Mutations in a nanobody designed against a BON domain-containing protein

The target is a BON domain-containing protein from Pseudomonadota, with the sequence: MRKIKVAATAAILTTSTLVMAASQGMSPHSSVLEQCASALTTMDIQARLWMANEIPAHRISVTTNGRVVTLAGEVSSKTAQDKAIRIATLARDVDRVIDNLQVTSL

The starting nanobody, numbered sequentially rather than by an antibody scheme, is: QVQLVESGGGSVQAGGSLRLSCAASGSIDSIKTMGWFRQAPGKEREGVAALYTNYDITYYADSVKGRFTVSLDNAKNTVYLQMNSLKPEDTALYYCAAAKALLGRPFYVSYYDYWGQGTQVTVSA

Predicted starting complex, target first:
Amino acid sequence: MRKIKVAATAAILTTSTLVMAASQGMSPHSSVLEQCASALTTMDIQARLWMANEIPAHRISVTTNGRVVTLAGEVSSKTAQDKAIRIATLARDVDRVIDNLQVTSL
Amino acid sequence: QVQLVESGGGSVQAGGSLRLSCAASGSIDSIKTMGWFRQAPGKEREGVAALYTNYDITYYADSVKGRFTVSLDNAKNTVYLQMNSLKPEDTALYYCAAAKALLGRPFYVSYYDYWGQGTQVTVSA
């Protein structure tokens, strides 16, 4: 029943189904738009980390869930940590940042 | 719970300086962002300055850049707002606020979990 409800929505994607969802103020693809926005936010932050000096970007993972960005992995100094956090918090469409970085001396 | 108590408000002539203090108490280990806001009569509350408690990162509204400095004394759990070169348009009720997260939008009022009662700053021409 519950799985069929989700699968039926995906399997019965007709123009009339989409019109009904839109007329009720529901967006049947809002999850897709959120996933696209999250991917763009992740890519923007990743690119900025790679362009930043003295940040080991290859050792940092960036994940975005909704408007929350998580930074995880390793940085070489507190200064690099601050830089990475600043890049993430200044990104467009970010409400909160979770800092899971570890500072390791290299 | 976190309690925030502002102090240091008062009256000053234009061009003068004031230092506001915000003492935090309670379960303060969870606090990651601290901010200063202000509200003039008939206006919406607006962000002035903010910092992250465990990072060397600060934010300022354009209208106060170069004049105001936000800082944190971890030993006293107190956030300061040093206000220099004060102007009559800086007259407002100033609020301290705290959030349990690193805020990407540190001037969004609705993202702050805890608020002080405010301290009045009056700048006469």

All structures and effects on binding described here are computed predictions, not measurements.

(1) The first mutant has arginine in place of Tyr108, a nanobody CDR3 residue with no stable contact with the target. The mutation is predicted to be neutral, and the starting design remains the incumbent, the best design so far. Arginine makes no lasting contact either, which probably explains the tolerance.

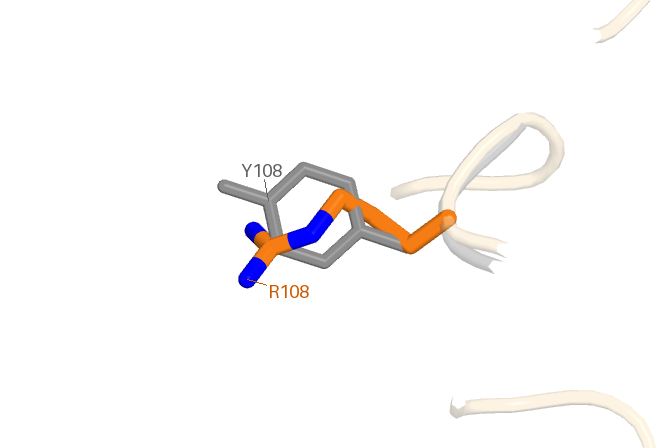
Arginine in place of Tyr108, with the old side chain gray and the new one orange; target residues, blue in the close-ups, are here too distant to be drawn. Only one of the repeated predictions is pictured each time, with dashes for its possible hydrogen bonds; the text follows the consensus of the predictions, so the two can differ.

(2) Serine is put in place of Leu103 in CDR3, which only grazes the target's Thr89, Asp95 and Arg96. This is predicted to be strongly deleterious and is discarded. The mutant cannot be placed reliably on the target. Such light contacts do not explain the loss; leucine may instead help shape the loop.

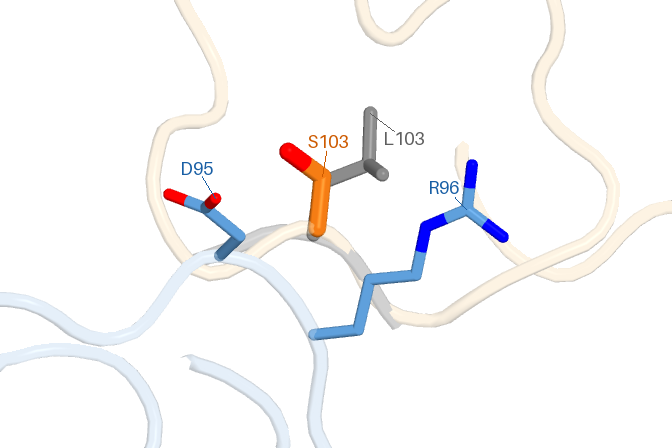
Serine in place of Leu103, beside target Asp95 and Arg96.

(3) This mutant carries glutamate in place of Gly104, whose backbone hydrogen-bonds to that of target Asp95. The change is predicted to be severely damaging, so glycine stays. No credible complex emerges. A charged side chain may crowd the target loop and repel Asp95, or the backbone may need a conformation that only glycine adopts easily.

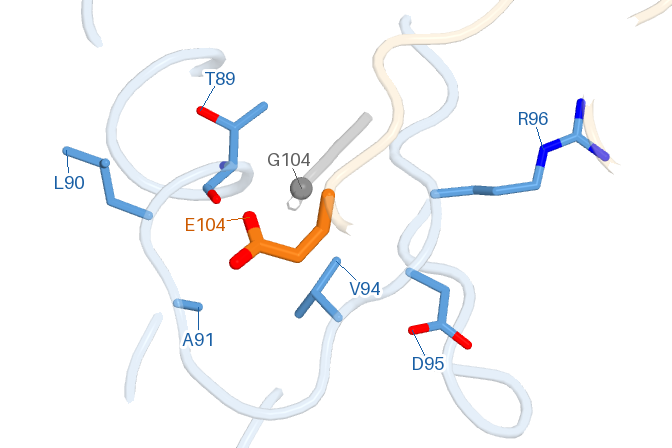
Glutamate in place of Gly104, with target Thr89, Leu90, Ala91, Val94, Asp95 and Arg96.

(4) Isoleucine stands in place of Leu102, a CDR3 residue that rests against target Ile85 and Val97 and shares a backbone hydrogen bond with the latter. The mutation is predicted to be beneficial, and this mutant becomes the incumbent. Ile102 keeps the bond and the packing with Val97 but no longer rests on Ile85, so added contact does not explain the gain. Its β-branched side chain may favor the extended backbone needed to pair with the target strand.

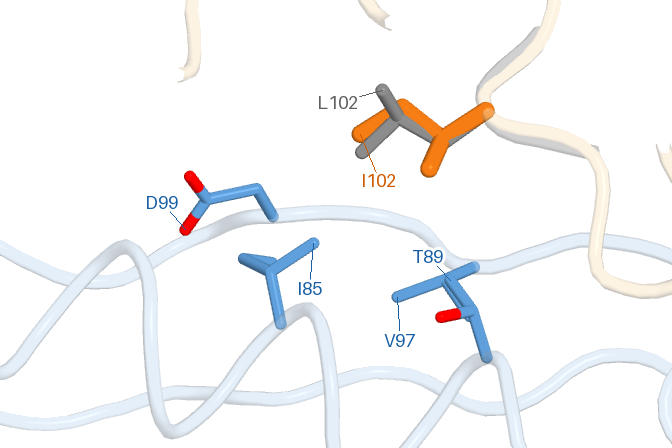
Isoleucine in place of Leu102, with target Ile85, Thr89, Val97 and Asp99.

(5) In CDR2, serine is put in place of Tyr52, which lies against Thr89 of the target helix. Predicted to be strongly deleterious, the mutation is dropped. Ser52 has no persistent contact, and its neighbors shift: the Asp56 backbone bond moves from target Asp82 to Arg86, Ile57 moves from target Ile85 to Thr89, and Tyr55 loses target Gln81. The tyrosine probably helps hold CDR2 in register along the helix.

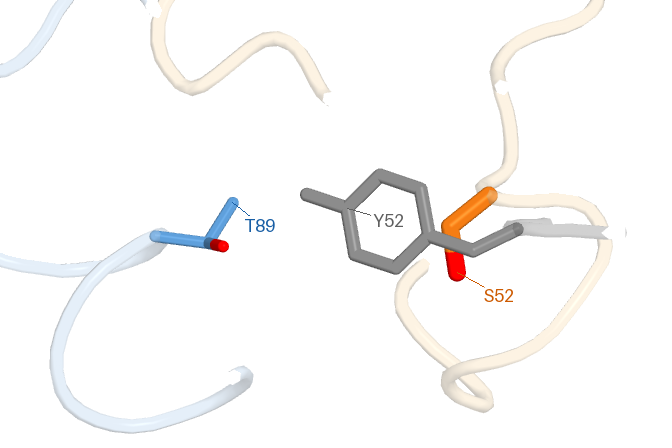
Serine in place of Tyr52, beside target Thr89.

(6) This mutant combines arginine in place of Asn54, whose backbone hydrogen-bonds to target Lys78, with proline in place of Arg105, which sits near the like-charged target Arg67. The pair is predicted to be deleterious, and the incumbent stands. Arg54 retains the backbone bond, while Pro105 contacts target Leu90. Any relief of repulsion may be outweighed by proline's constraint on CDR3 or by the new positive charge near Lys78.

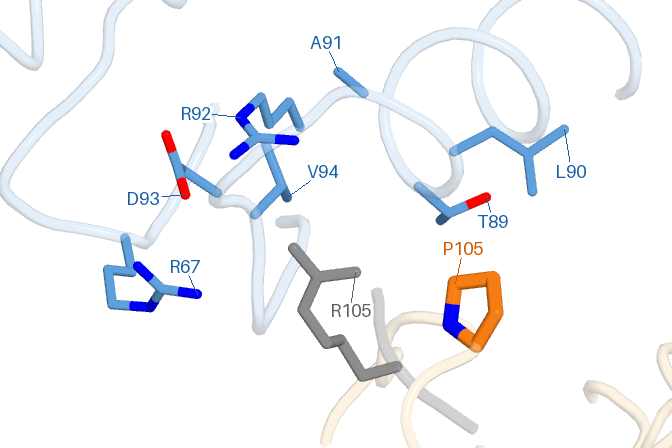
Proline in place of Arg105, with target Arg67 and Thr89 through Val94.

(7) Isoleucine in place of Tyr52 is paired with serine in place of Asn54; the old residues meet target Thr89 and Lys78, respectively. Together they are predicted to be highly damaging, and neither is kept. The binding orientation becomes uncertain. Loss of the ring at position 52 is a plausible cause, given mutant 5, but Ser54 may contribute.

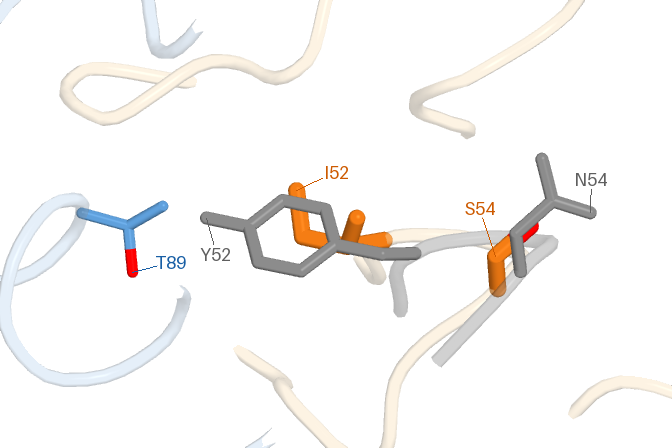
Isoleucine in place of Tyr52 and serine in place of Asn54, with target Thr89.

(8) Here lysine is in place of Tyr55 and isoleucine in place of Ala101. Tyr55 nestles among target Gln81, Asp82, Ile85 and Asp99 and hydrogen-bonds to Asp99, while Ala101 touches target Arg96. The combination is predicted to be strongly deleterious and is set aside. No dependable interface is modelled. Despite the nearby acidic residues, lysine may be a poor substitute for a flat, hydrogen-bonding ring, or isoleucine may be too bulky beside Arg96.

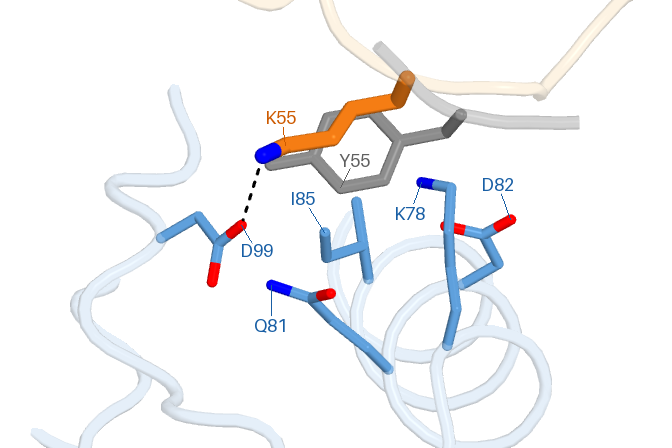
Lysine in place of Tyr55, with target Lys78, Gln81, Asp82, Ile85 and Asp99.

(9) Tyrosine in place of Ile102 accompanies glutamate in place of Gly104, at positions that pair backbones with target Val97 and Asp95, respectively. The predicted effect is severely damaging, leaving the incumbent unchanged. There is no trustworthy model of the new contacts. Glu104 was enough for a large loss in mutant 3, so Tyr102 cannot be judged separately.

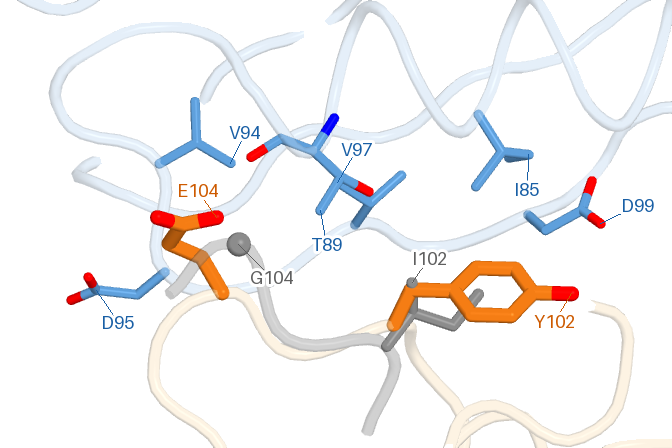
Tyrosine in place of Ile102 and glutamate in place of Gly104, with target residues including Ile85, Asp95 and Val97.

(10) This mutant has tryptophan in place of Tyr52, which leans on target Thr89, and isoleucine in place of Leu103, which brushes target Thr89 and Asp95. It is rejected, the pair being predicted to be strongly deleterious. The nanobody finds no well-defined position. Both mutations preserve side-chain class, suggesting that shape matters at one site or both.

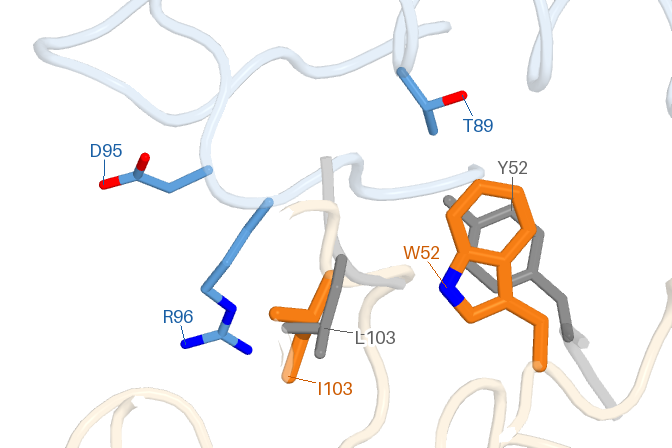
Tryptophan in place of Tyr52 and isoleucine in place of Leu103, with target Thr89, Asp95 and Arg96.

(11) Phenylalanine is put in place of Tyr55, which contacts target Gln81, Asp82 and Ile85 and both touches and hydrogen-bonds to Asp99. The mutation is predicted to be highly damaging, and tyrosine is retained. No reliable complex is obtained. Because only the hydroxyl is removed, its bond to the Asp99 carboxylate is probably a key anchor.

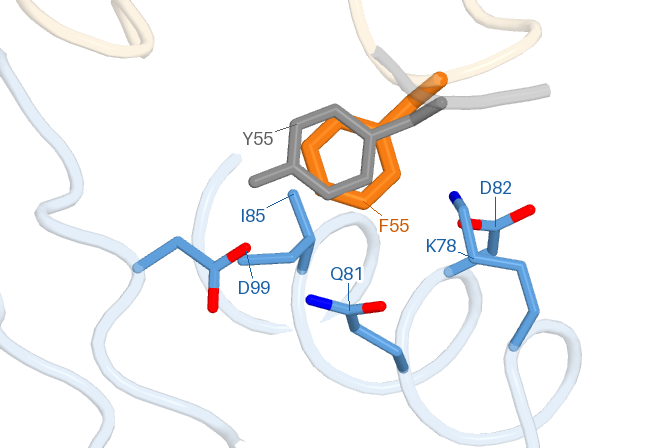
Phenylalanine in place of Tyr55, with target Lys78, Gln81, Asp82, Ile85 and Asp99.

(12) Serine in place of Tyr52, the partner of target Thr89, comes with tryptophan in place of Gly104, the backbone partner of target Asp95. This is predicted to be strongly deleterious, and neither mutation is adopted. The interface cannot be modelled with confidence. Ser52 alone was very costly but still gave a defined complex, so bulk at position 104 probably adds to the disruption.

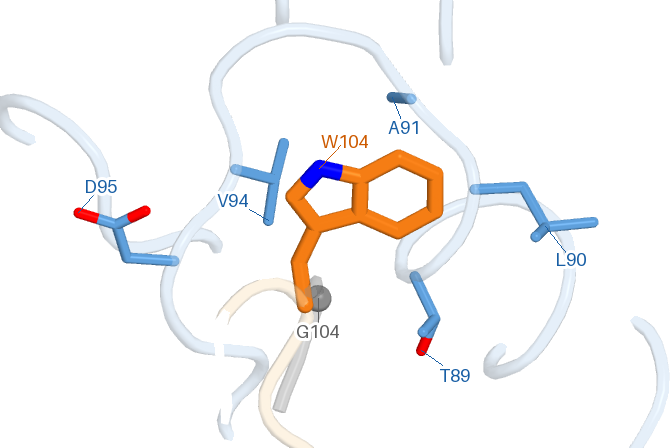
Tryptophan in place of Gly104, with target Thr89, Leu90, Ala91, Val94 and Asp95.

(13) CDR2 receives threonine in place of Asp56, whose backbone bonds to target Asp82, and leucine in place of Ile57, which lies across target Asp82, Ile85 and Arg86. The pair is predicted to be damaging and is not carried forward. Thr56 keeps the backbone bond and adds a side-chain hydrogen bond to Asp82, whereas Leu57 touches only Ile85 and Arg86. Poorer packing may outweigh the new bond, although neither mutation is isolated.

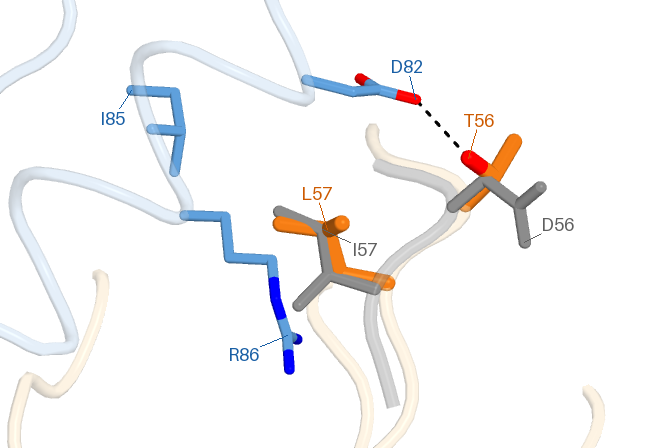
Threonine in place of Asp56 and leucine in place of Ile57, with target Asp82, Ile85 and Arg86.

(14) CDR3 receives arginine in place of Tyr108 and proline in place of Val109; neither old residue consistently touches the target. The pair is predicted to be advantageous, and both mutations join Ile102 in the incumbent. Arg108 lies near the like-charged target Arg67, Pro109 makes no stable contact, and the nanobody's Arg105 gains a backbone-to-backbone hydrogen bond with target Thr89. Since Arg108 alone was neutral in the starting design, proline may be setting the loop in a favorable shape, though it is not tested alone.

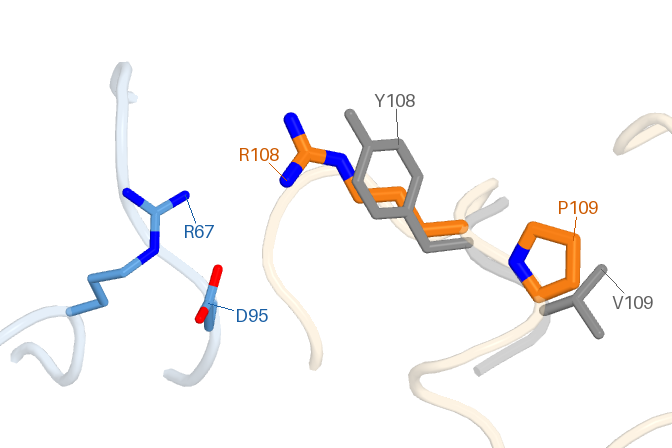
Arginine in place of Tyr108 and proline in place of Val109, with target Arg67 and Asp95.

(15) Isoleucine is put in place of Tyr52, which still rests on target Thr89. This mutation is predicted to be severely damaging, and the incumbent holds. Ile52 maintains no contact with the target, suggesting that hydrophobicity without the reach of tyrosine is insufficient.

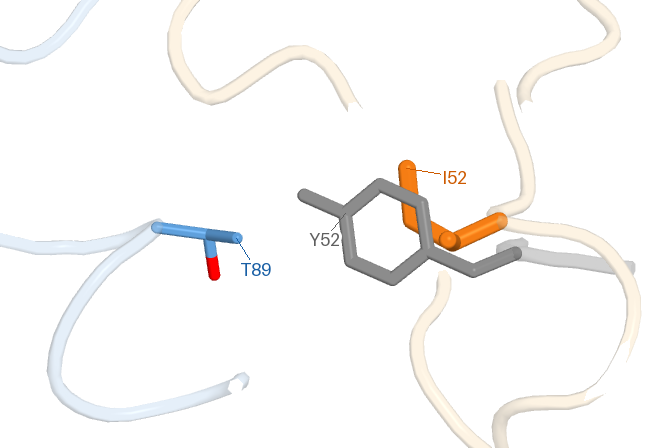
Isoleucine in place of Tyr52, beside target Thr89.

(16) Valine in place of Ile102, which touches and pairs backbones with target Val97, is combined with proline in place of Arg105, now backbone-bonded to target Thr89. The combination is predicted to be deleterious and is not kept. Val102 preserves the Val97 interactions, while Pro105 rests against target Asp95 and lacks the Thr89 bond. Proline, also present in mutant 6, may distort the loop, but a cost from the smaller valine cannot be excluded.

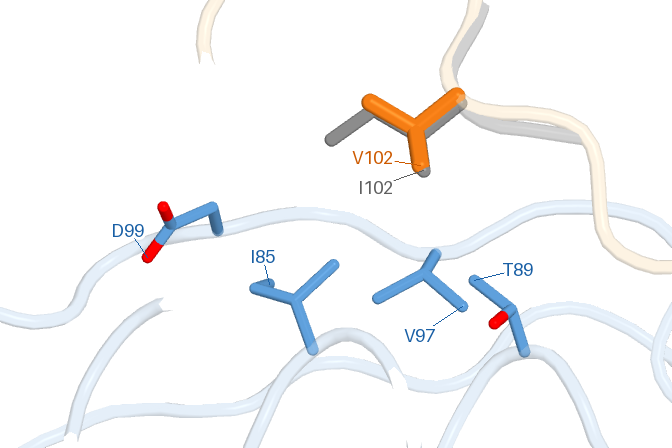
Valine in place of Ile102, with target Ile85, Thr89, Val97 and Asp99.

The best design overall is mutant 14, with isoleucine in place of Leu102, arginine in place of Tyr108 and proline in place of Val109. It is predicted to bind better than the starting nanobody, and its interface is modelled with confidence. Its sequence is: QVQLVESGGGSVQAGGSLRLSCAASGSIDSIKTMGWFRQAPGKEREGVAALYTNYDITYYADSVKGRFTVSLDNAKNTVYLQMNSLKPEDTALYYCAAAKAILGRPFRPSYYDYWGQGTQVTVSA

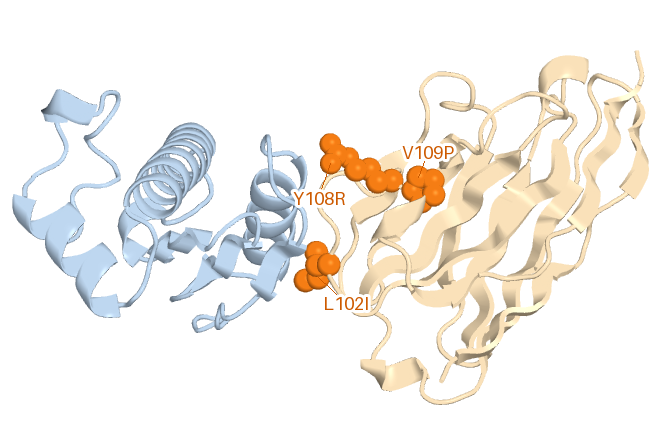
The final complex, with the target pale blue, the nanobody pale orange and the mutated side chains as orange spheres.

Against the target helix from Lys78 to Leu90, the predictions favor a CDR2 that keeps Tyr52, whose ring reaches target Thr89, and Tyr55, whose hydroxyl bonds to target Asp99 on the nearby strand. Asp56 with Ile57 is preferred over threonine with leucine. The nanobody's Tyr59 meets target Thr89 and Leu90, and its Tyr111 meets target Asp95, although neither is varied here.

In CDR3, the predictions favor backbone pairing with target Val97, Asp95 and Thr89, apparently supported by β-branched isoleucine at position 102, hydrophobic leucine at 103, glycine at 104, arginine at 105, and Arg108 together with Pro109. They argue against smaller side chains at 52, loss of the hydroxyl at 55, serine at 103 and charge or bulk at 104. Tryptophan at 52 and proline at 105 also look unfavorable, though each appears only alongside another mutation.